# An Antibody Fv Against a DUF2442 Domain

The target is a bacterial DUF2442 domain-containing protein.

Target sequence: MAKATYLNDFKVHIFFNDGVEKTVDLKNYIKSKKHPFFQSLKNIDEFKKFKIHKTLIWQTGADIAPEFLHDDL

Starting Fv, numbered sequentially along each chain: VH: QVQLVQSGAEVKKPGSSVKVSCKASGGSINNHAVHWVRQAPGQGLEYLGYILPVEGITNYNEKFKGRVTITADKSTSTAYMELSSLRSEDTAVYYCARGLMSETKKDGDYWGQGTMVTVSS VL: DVVMTQSPLSLPVTLGQPASISCRSSQSALRSNGNNGLYWFQQRPGQSPRRLIYKASDRASGVPDRFSGSGSGTDFTLKISRVEAEDVGVYYCMQYRNKMATFGQGTKLEIK

Predicted starting complex, target first:
């Protein structure tokens, strides 16, 4: 994952290492998560604080599988 | 609505360089790759490469390596393509585009109007 | 190097009739996840191109459902179920793999 940019409403535009781009909608994914690492991320202001370390990561310890972002969304 | 506006047509001599601009209006190019594609008169499309405007990351078609340079100015939402050592076979309409390789319906593709570059002596 | 070959190069069609355009790649467009890095573009006379299809069969936003893409690996087809006057133009397939795009020669669709 070379680049990820928050757009709005839990949508993130991603540029992958293979050159594919896509806007992903993570609202339902985040909303469905029960693990404590994801609970504060239901707040957009906390969700927007993601960083890139091979994939999307948050300071809470949450991450999202890179193949899920690329293949399944 | 995002619109990509390119610089005007150019007439160049062989051996010189050309720099084509591509400016976004009604939006920004900063979140997306900007791709460059050319089309010689009466011919098909040919890919040149892309830039990630904020990061400055580029990738070029190997056919043009050493001759093509793609840059961007994020503050003006403008991308540039420079082609050096021009030959007559470089005569073409040059297009910039955003969203070309986006694999979702959430993203549209946007193209500049094209810039004709004519290389003749 | 990838070579993309389209057939036919010229396609005269009667309004309301179907049209079919073939695209062959010298190298497979199939990815490990089962998707194909294969795109279709339309260029109307005097206009910039526009994307019709991505991933071989997925329609881009705003593309009518009379356009459909099919195929996998090296052989791909674009179909128009009923040609309309606005469909006049040149159609390009394109393979995108490893950050590199290669276009076919184009197919010029004309109304008889």
């Amino acid at each position: 994952m070379a680049k990820a940019t928050y757009l709005n409403d839990f949508k993130v535009h991603i540029f992958f290492n293979d050159g594919v781009e896509k806007t992903v909608d993570l609202k339902n994914y985040i909303k469905s998560k029960k693990h404590p690492f994801f609970q504060s991320l239901k707040n957009i202001d906390e969700f927007k604080k993601f960083k890139i370390h091979k994939t999307l990561i948050w300071q809470t310890g949450a991450d999202i599988a890179p193949e899920f972002l690329h293949d399944d969304l | 609505q995002v619109q990509l506006v390119q610089s005007g047509a150019e007439v160049k001599k062989p051996g010189s360089s050309v720099k084509v601009s591509c400016k976004a209006s009604g939006g920004s190019i900063n979140n997306h790759a900007v791709h460059w594609v050319r089309q010689a008169p009466g011919q098909g499309l040919e890919y040149l490469g892309y830039i990630l405007p904020v990061e400055g990351i580029t990738n070029y078609n190997e056919k043009f390596k050493g001759r093509v340079t793609i840059t961007a100015d994020k503050s003006t939402s403008t991308a540039y393509m420079e082609l050096s050592s021009l030959r007559s076979e470089d005569t073409a309409v040059y297009y910039c585009a955003r969203g070309l390789m986006s694999e979702t319906k959430k993203d549209g593709d946007y193209w500049g109007q094209g810039t004709m570059v004519t290389v003749s002596s | 190097d990838v070579v993309m070959t389209q057939s036919p190069l010229s396609l005269p069609v009667t309004l309301g009739q179907p049209a079919s355009i073939s695209c062959r790649s010298s190298q497979s467009a199939l990815r490990s996840n089962g998707n194909n890095g294969l795109y279709w573009f339309q260029q109307r006379p005097g206009q910039s191109p526009r994307r019709l299809i991505y991933k071989a069969s997925d329609r881009a936003s705003g593309v009518p459902d009379r356009f459909s893409g099919s195929g996998s690996g090296t052989d791909f087809t674009l179909k128009i179920s009923r040609v309309e006057a606005e469909d006049v133009g040149v159609y390009y397939c394109m393979q995108y793999r490893n950050k590199m795009a290669t276009f076919g020669q184009g197919t010029k669709l004309e109304i008889k």

Every structure and outcome described here comes from prediction, and none from measurement.

## The heavy-chain loops around target Glu21

The first trial changes heavy-chain Ala33 to Gly and Met101 to Ala, and computed binding is about the same. Both positions hydrogen-bond to target Glu21 through their backbones, and these bonds survive the smaller side chains. Packing of Ala33 against target Phe15 is lost, as is that of heavy-chain Ser102 against Glu21, at no evident net cost. The starting Fv remains the parent sequence, which only a better variant replaces.

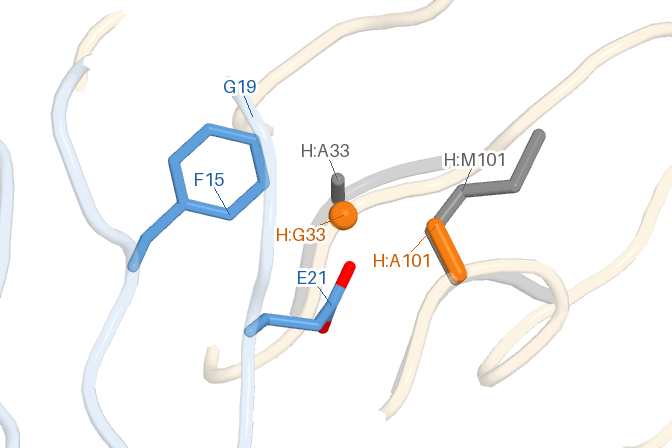
Heavy-chain Ala33 to Gly and Met101 to Ala, with old side chains gray, new ones orange, and target Phe15, Gly19 and Glu21 blue. Here and below, any dashes link polar atoms that lie close in one sampled model; the text counts only contacts that most of the models share.

With heavy-chain Met101 to Ile, predicted affinity falls. Isoleucine rests against target Val20 but gives up the backbone hydrogen bond to Glu21. Since alanine keeps that bond, the likely difficulty is isoleucine's β-branch, which restricts the main chain.

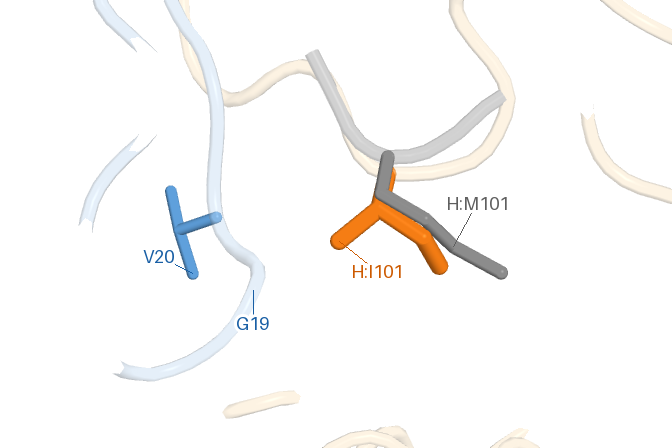
Heavy-chain Met101 to Ile, near target Gly19 and Val20.

Changing heavy-chain Ser102 to Arg and Lys106 to Ala sends computed binding sharply down. In the parent sequence, Ser102 lies against target Glu21, while Lys106 grazes target Thr23 and Asp25. The variant cannot be placed reliably on the target. Arginine may be too large for the serine's site despite its complementary charge, but the substitutions are not tested separately.

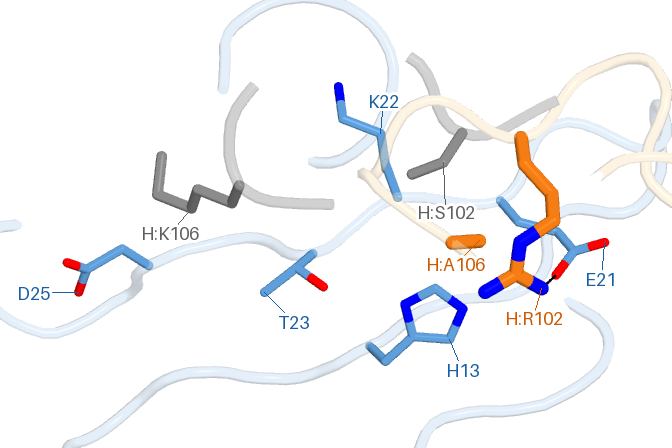
Heavy-chain Ser102 to Arg and Lys106 to Ala, with target Glu21, Thr23 and Asp25.

Heavy-chain Asn30 to Thr with Asp107 to Glu is predicted to bind far more weakly. Asn30 originally makes a backbone hydrogen bond to target Lys3, and Asp107 bonds to both the backbone and side chain of target Thr23. Glutamate's extra methylene could spoil that geometry, although no dependable model of the variant shows which change matters.

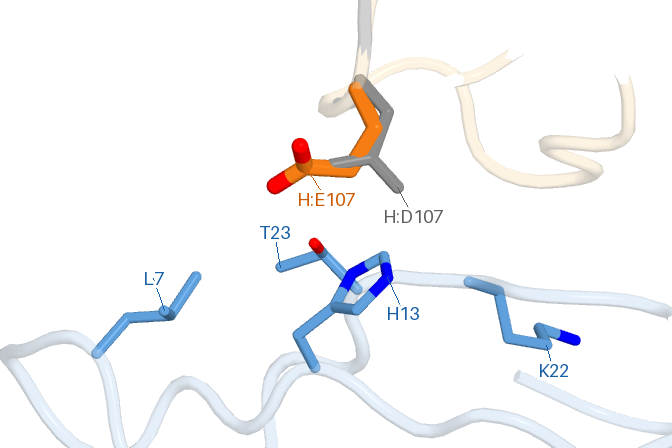
Heavy-chain Asp107 to Glu, overlaid on the parent's pose near target Lys22 and Thr23.

The next trial, heavy-chain His35 to Trp and Ser102 to Thr, greatly underperforms in silico. Both original residues sit by target Glu21, His35 only just reaching it. Their replacements are larger, so crowding is plausible, but the variant's binding mode is too uncertain to confirm it.

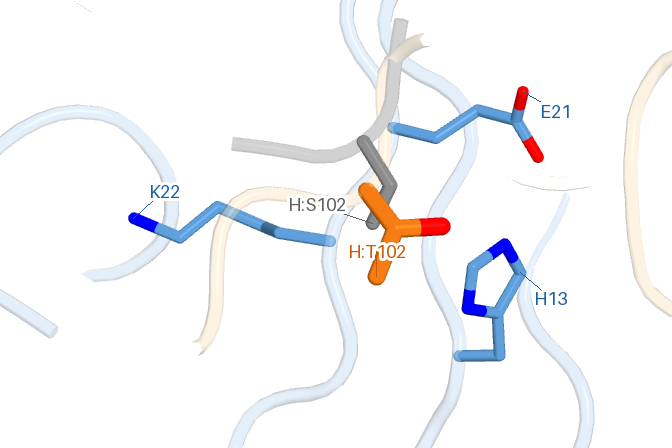
Heavy-chain Ser102 to Thr, overlaid on the parent's pose near target His13, Glu21 and Lys22.

## CDR-H1 and CDR-L3

When heavy-chain His32 changes to Tyr, predicted affinity rises. Either ring packs against target His13, so no new partner explains the gain. Tyrosine's larger aromatic surface may simply cover this part of the strand better. Tyr32 joins the parent sequence.

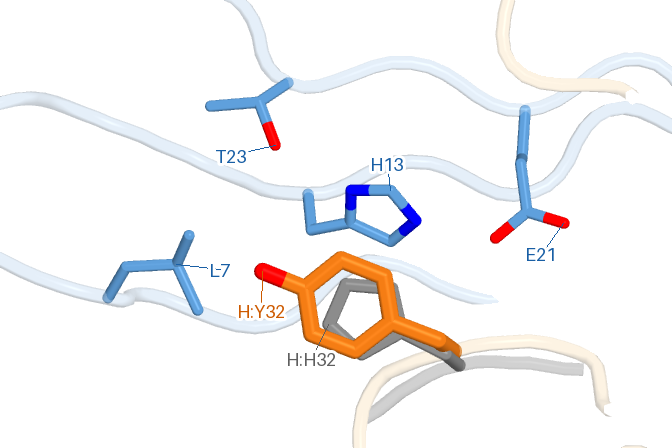
Heavy-chain His32 to Tyr, with target Leu7, His13, Glu21 and Thr23.

Light-chain Arg97 to Leu and Met100 to Gln together make computed binding go up. Neither position holds a steady contact with the target before or after, so the contacts leave this result unexplained. An indirect effect on the shape of CDR-L3 is possible. Both substitutions are carried forward.

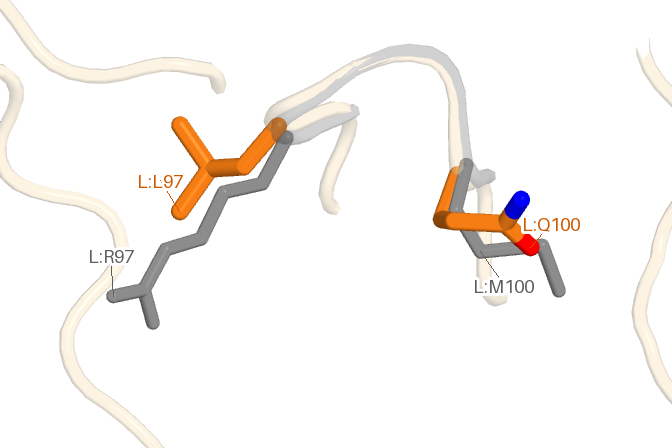
Light-chain Arg97 to Leu and Met100 to Gln, with no target residue near enough to draw.

## Both chains around target Asp18 to Glu21

Heavy-chain Met101 to Asp with Glu103 to Leu lowers predicted affinity steeply. In the parent sequence both positions pair their backbones with that of target Glu21, and Glu103 also leans on target Val20. The variant has no trustworthy bound structure. Moving a negative charge along the loop might disturb this pairing, but either substitution could be responsible.

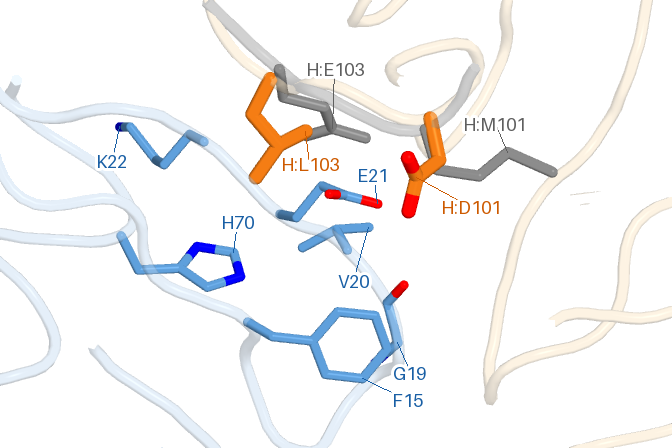
Heavy-chain Met101 to Asp and Glu103 to Leu, with target Val20, Glu21 and Lys22.

Light-chain Tyr96 to His leaves computed binding essentially level and is not kept. Tyrosine lies against target Gly19 and hydrogen-bonds to its backbone. Histidine lacks that bond but touches both Gly19 and Val20, while heavy-chain Asp107 gains contact with target Lys22. The added packing may offset the loss.

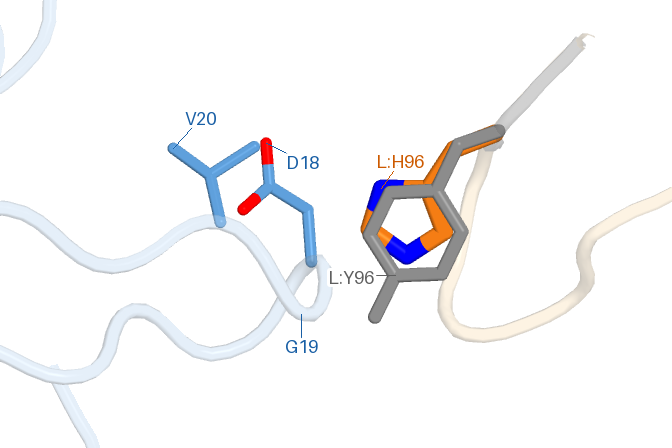
Light-chain Tyr96 to His, beside target Asp18, Gly19 and Val20.

With light-chain Arg31 to Met, the Fv is predicted to bind much more weakly. Arginine only brushes target Asp18 and Val20, and methionine makes no lasting contact. Farther away, heavy-chain Met101 loses its backbone bond to target Glu21, and heavy-chain Lys106 leaves target Thr23. A positive charge near Asp18 may help orient the whole Fv, even with little direct contact.

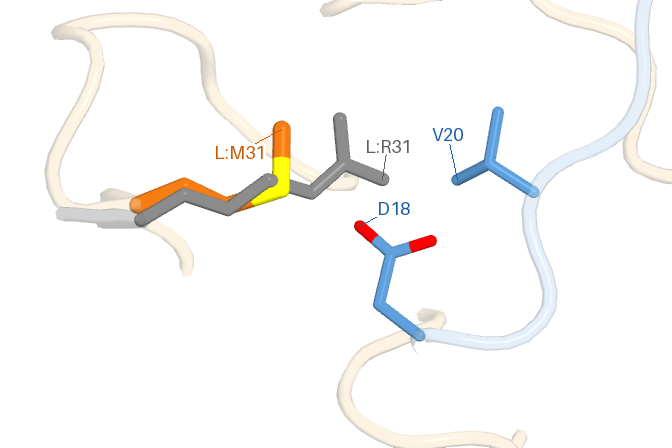
Light-chain Arg31 to Met, near target Asp18 and Val20.

Reverting heavy-chain Tyr32 to His while changing Met101 to Tyr makes computed binding drop a long way. The parent's contacts here are with target His13 and Glu21, respectively, and the variant finds no convincing placement. Earlier designs dock with histidine at position 32, which casts suspicion on the rigid, bulky ring at 101, although the reversion probably contributes.

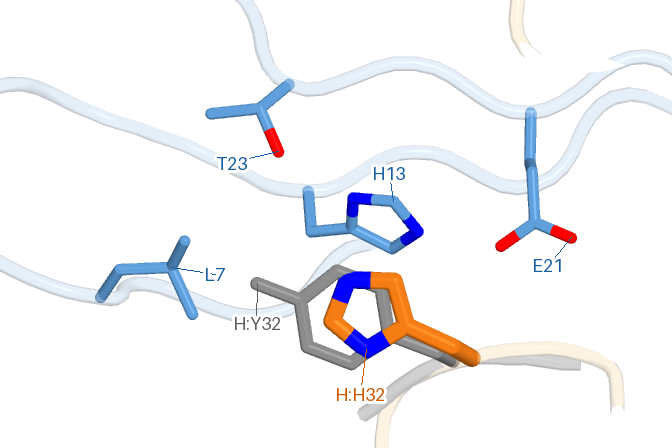
Heavy-chain Tyr32 to His, with target Leu7, His13 and Glu21.

Heavy-chain Glu103 to Tyr, paired with light-chain Lys55 to Tyr, underperforms by a wide margin in silico. Glu103 normally lies along target Val20 and Glu21, whereas Lys55 has only a glancing contact with target Asp71. Both flexible, charged side chains become aromatic, and without a reliable complex the effects of charge and bulk cannot be separated.

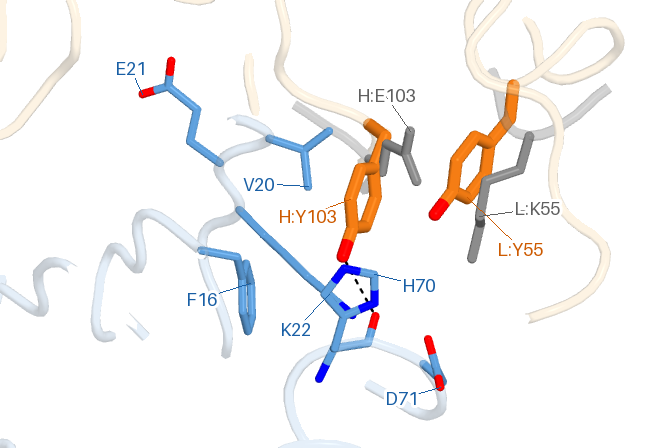
Heavy-chain Glu103 to Tyr and light-chain Lys55 to Tyr, with target Val20, Glu21, Lys22 and Asp71.

For heavy-chain Glu103 to Arg with light-chain Tyr96 to Phe, predicted affinity falls sharply. Arg103 keeps the contacts with target Val20 and Glu21, and Phe96 trades the hydrogen bond to target Gly19 for extra packing on Val20. Light-chain Arg31 gains a salt bridge to target Asp18, but heavy-chain Met101 loses its backbone bond to Glu21. Histidine at 96 makes the same trade harmlessly, so the charge reversal at 103 is the likelier, though unproven, cause.

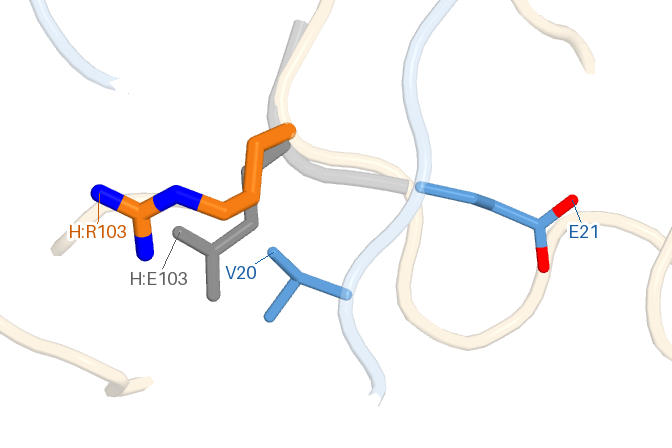
Heavy-chain Glu103 to Arg, against target Val20 and Glu21.

## The target's Lys3 and Phe15 face and the light-chain rim

Computed binding goes down with heavy-chain Asn31 to Ser and Leu52 to His. The shorter serine still touches target Thr5 but no longer reaches Leu7. Histidine keeps leucine's contact with target Phe15 and adds Lys3, while heavy-chain Asn30 loses its backbone bond to that lysine. Reduced coverage of Leu7 or a more polar neighbor for Phe15 could each account for the decline.

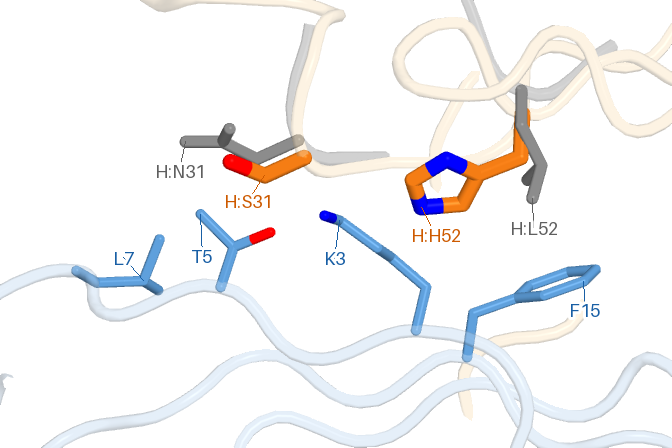
Heavy-chain Asn31 to Ser and Leu52 to His, with target Lys3, Thr5, Leu7 and Phe15.

A trial combining heavy-chain Tyr32 to His with light-chain Asn98 to Lys is predicted to bind more weakly. Position 32 still meets target His13, and position 98 still skims target Asp18. However, heavy-chain Met101 loses its bond to target Glu21, and heavy-chain Lys106 its packing against target Thr23. The result fits the earlier preference for Tyr32, leaving the lysine's share unknown.

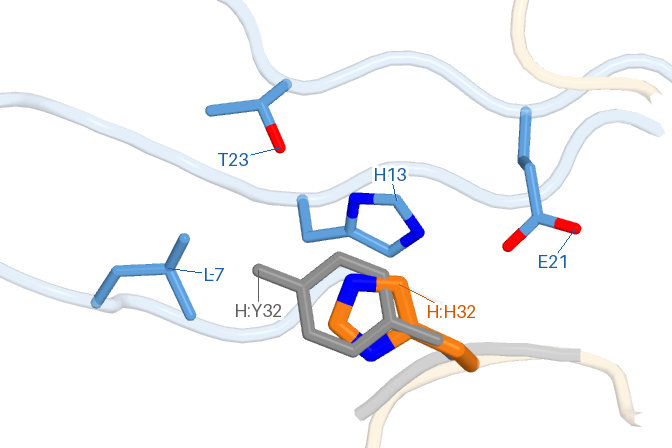
Heavy-chain Tyr32 to His, near target Leu7, His13 and Thr23.

With heavy-chain Glu55 to Phe and light-chain Asn35 to Gln, the Fv is predicted to bind more tightly. Phenylalanine surrenders the salt bridge to target Lys3 but packs against both Lys3 and Phe15. Nearby, heavy-chain Asn31 gains a hydrogen bond to target Thr5, and heavy-chain Tyr32 and Ile57 reach target Leu7 and Lys3, respectively, although some other contacts lapse. Gln35 loses asparagine's faint contact with target Asp71.

An exposed salt bridge is often worth little in water, so covering nonpolar surface may be the better bargain here. Neither substitution is tested alone, and both enter the parent sequence.

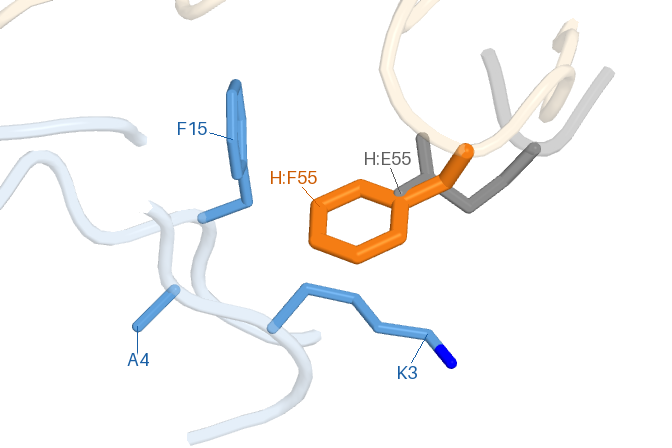
Heavy-chain Glu55 to Phe, with target Lys3, Ala4 and Phe15.

Light-chain Tyr96 to Leu makes little difference to predicted affinity, so tyrosine stays. Like histidine, leucine packs against target Gly19 and Val20 without the hydrogen bond, and here light-chain Asn33 gains a bond to target Asp71. Neither the hydroxyl nor the ring appears essential at position 96.

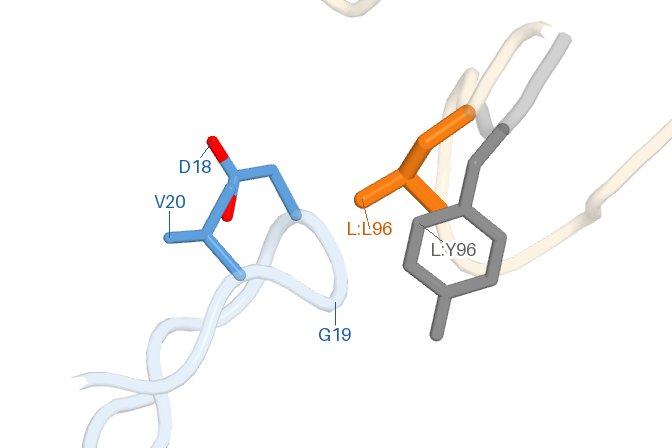
Light-chain Tyr96 to Leu, beside target Asp18, Gly19 and Val20.

Heavy-chain Phe55 to Tyr underperforms the parent sequence in silico. Tyrosine keeps the packing against target Lys3 and Phe15, adds Thr5, and hydrogen-bonds to the backbone of target Ala4. Meanwhile heavy-chain Asn31 loses its bond to Thr5. The new hydroxyl may displace that interaction, or cost more to strip of water than its own bond repays.

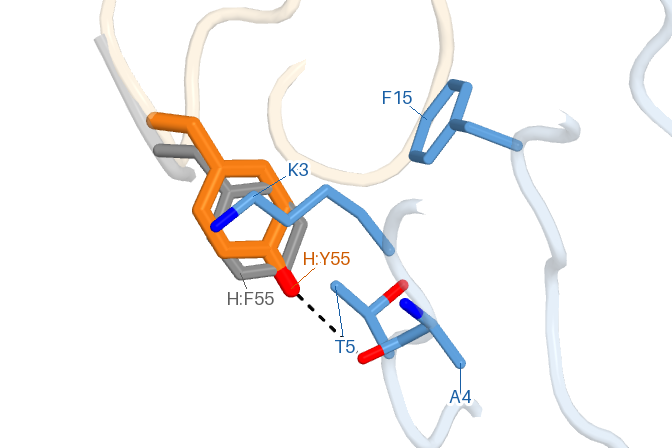
Heavy-chain Phe55 to Tyr, with target Lys3, Ala4, Thr5 and Phe15.

## The whole interface

The best design carries heavy-chain His32 to Tyr and Glu55 to Phe, with light-chain Asn35 to Gln, Arg97 to Leu and Met100 to Gln. Its computed binding is far above that of the starting Fv, and its interface is predicted with moderate confidence.

Final Fv: VH: QVQLVQSGAEVKKPGSSVKVSCKASGGSINNYAVHWVRQAPGQGLEYLGYILPVFGITNYNEKFKGRVTITADKSTSTAYMELSSLRSEDTAVYYCARGLMSETKKDGDYWGQGTMVTVSS VL: DVVMTQSPLSLPVTLGQPASISCRSSQSALRSNGQNGLYWFQQRPGQSPRRLIYKASDRASGVPDRFSGSGSGTDFTLKISRVEAEDVGVYYCMQYLNKQATFGQGTKLEIK

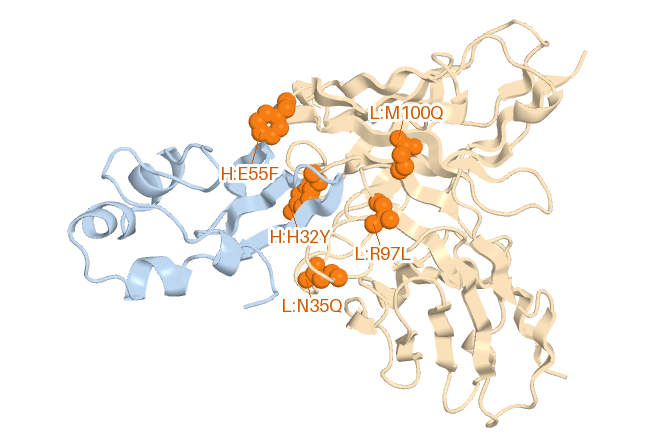
The final complex, with the target pale blue, the binder pale orange and side chains that differ from the start as orange spheres.

The predictions favor a binder whose CDR-H3 runs along the target strand from Val20 to Thr23. Heavy-chain positions 101 and 103 pair their backbones with target Glu21, and heavy-chain Asp107 holds target Thr23. This region fares best with methionine or alanine at 101, a small serine at 102 and glutamate at 103. A β-branch at 101 is disfavored, as are the paired substitutions that add bulk or rearrange charge around Glu21.

On the neighboring strands, the models prefer heavy-chain Tyr32 over target Leu7 and His13, heavy-chain Asn31 by target Thr5, and nonpolar heavy-chain Leu52 and Phe55 against target Phe15, with no hydroxyl on the ring at 55. In the light chain, they favor keeping the positive Arg31 near target Asp18, while position 96 accepts tyrosine, histidine or leucine against target Gly19. A new contact that comes at the expense of the backbone pairing with target Glu21 is best avoided, since every such variant is predicted to bind more weakly.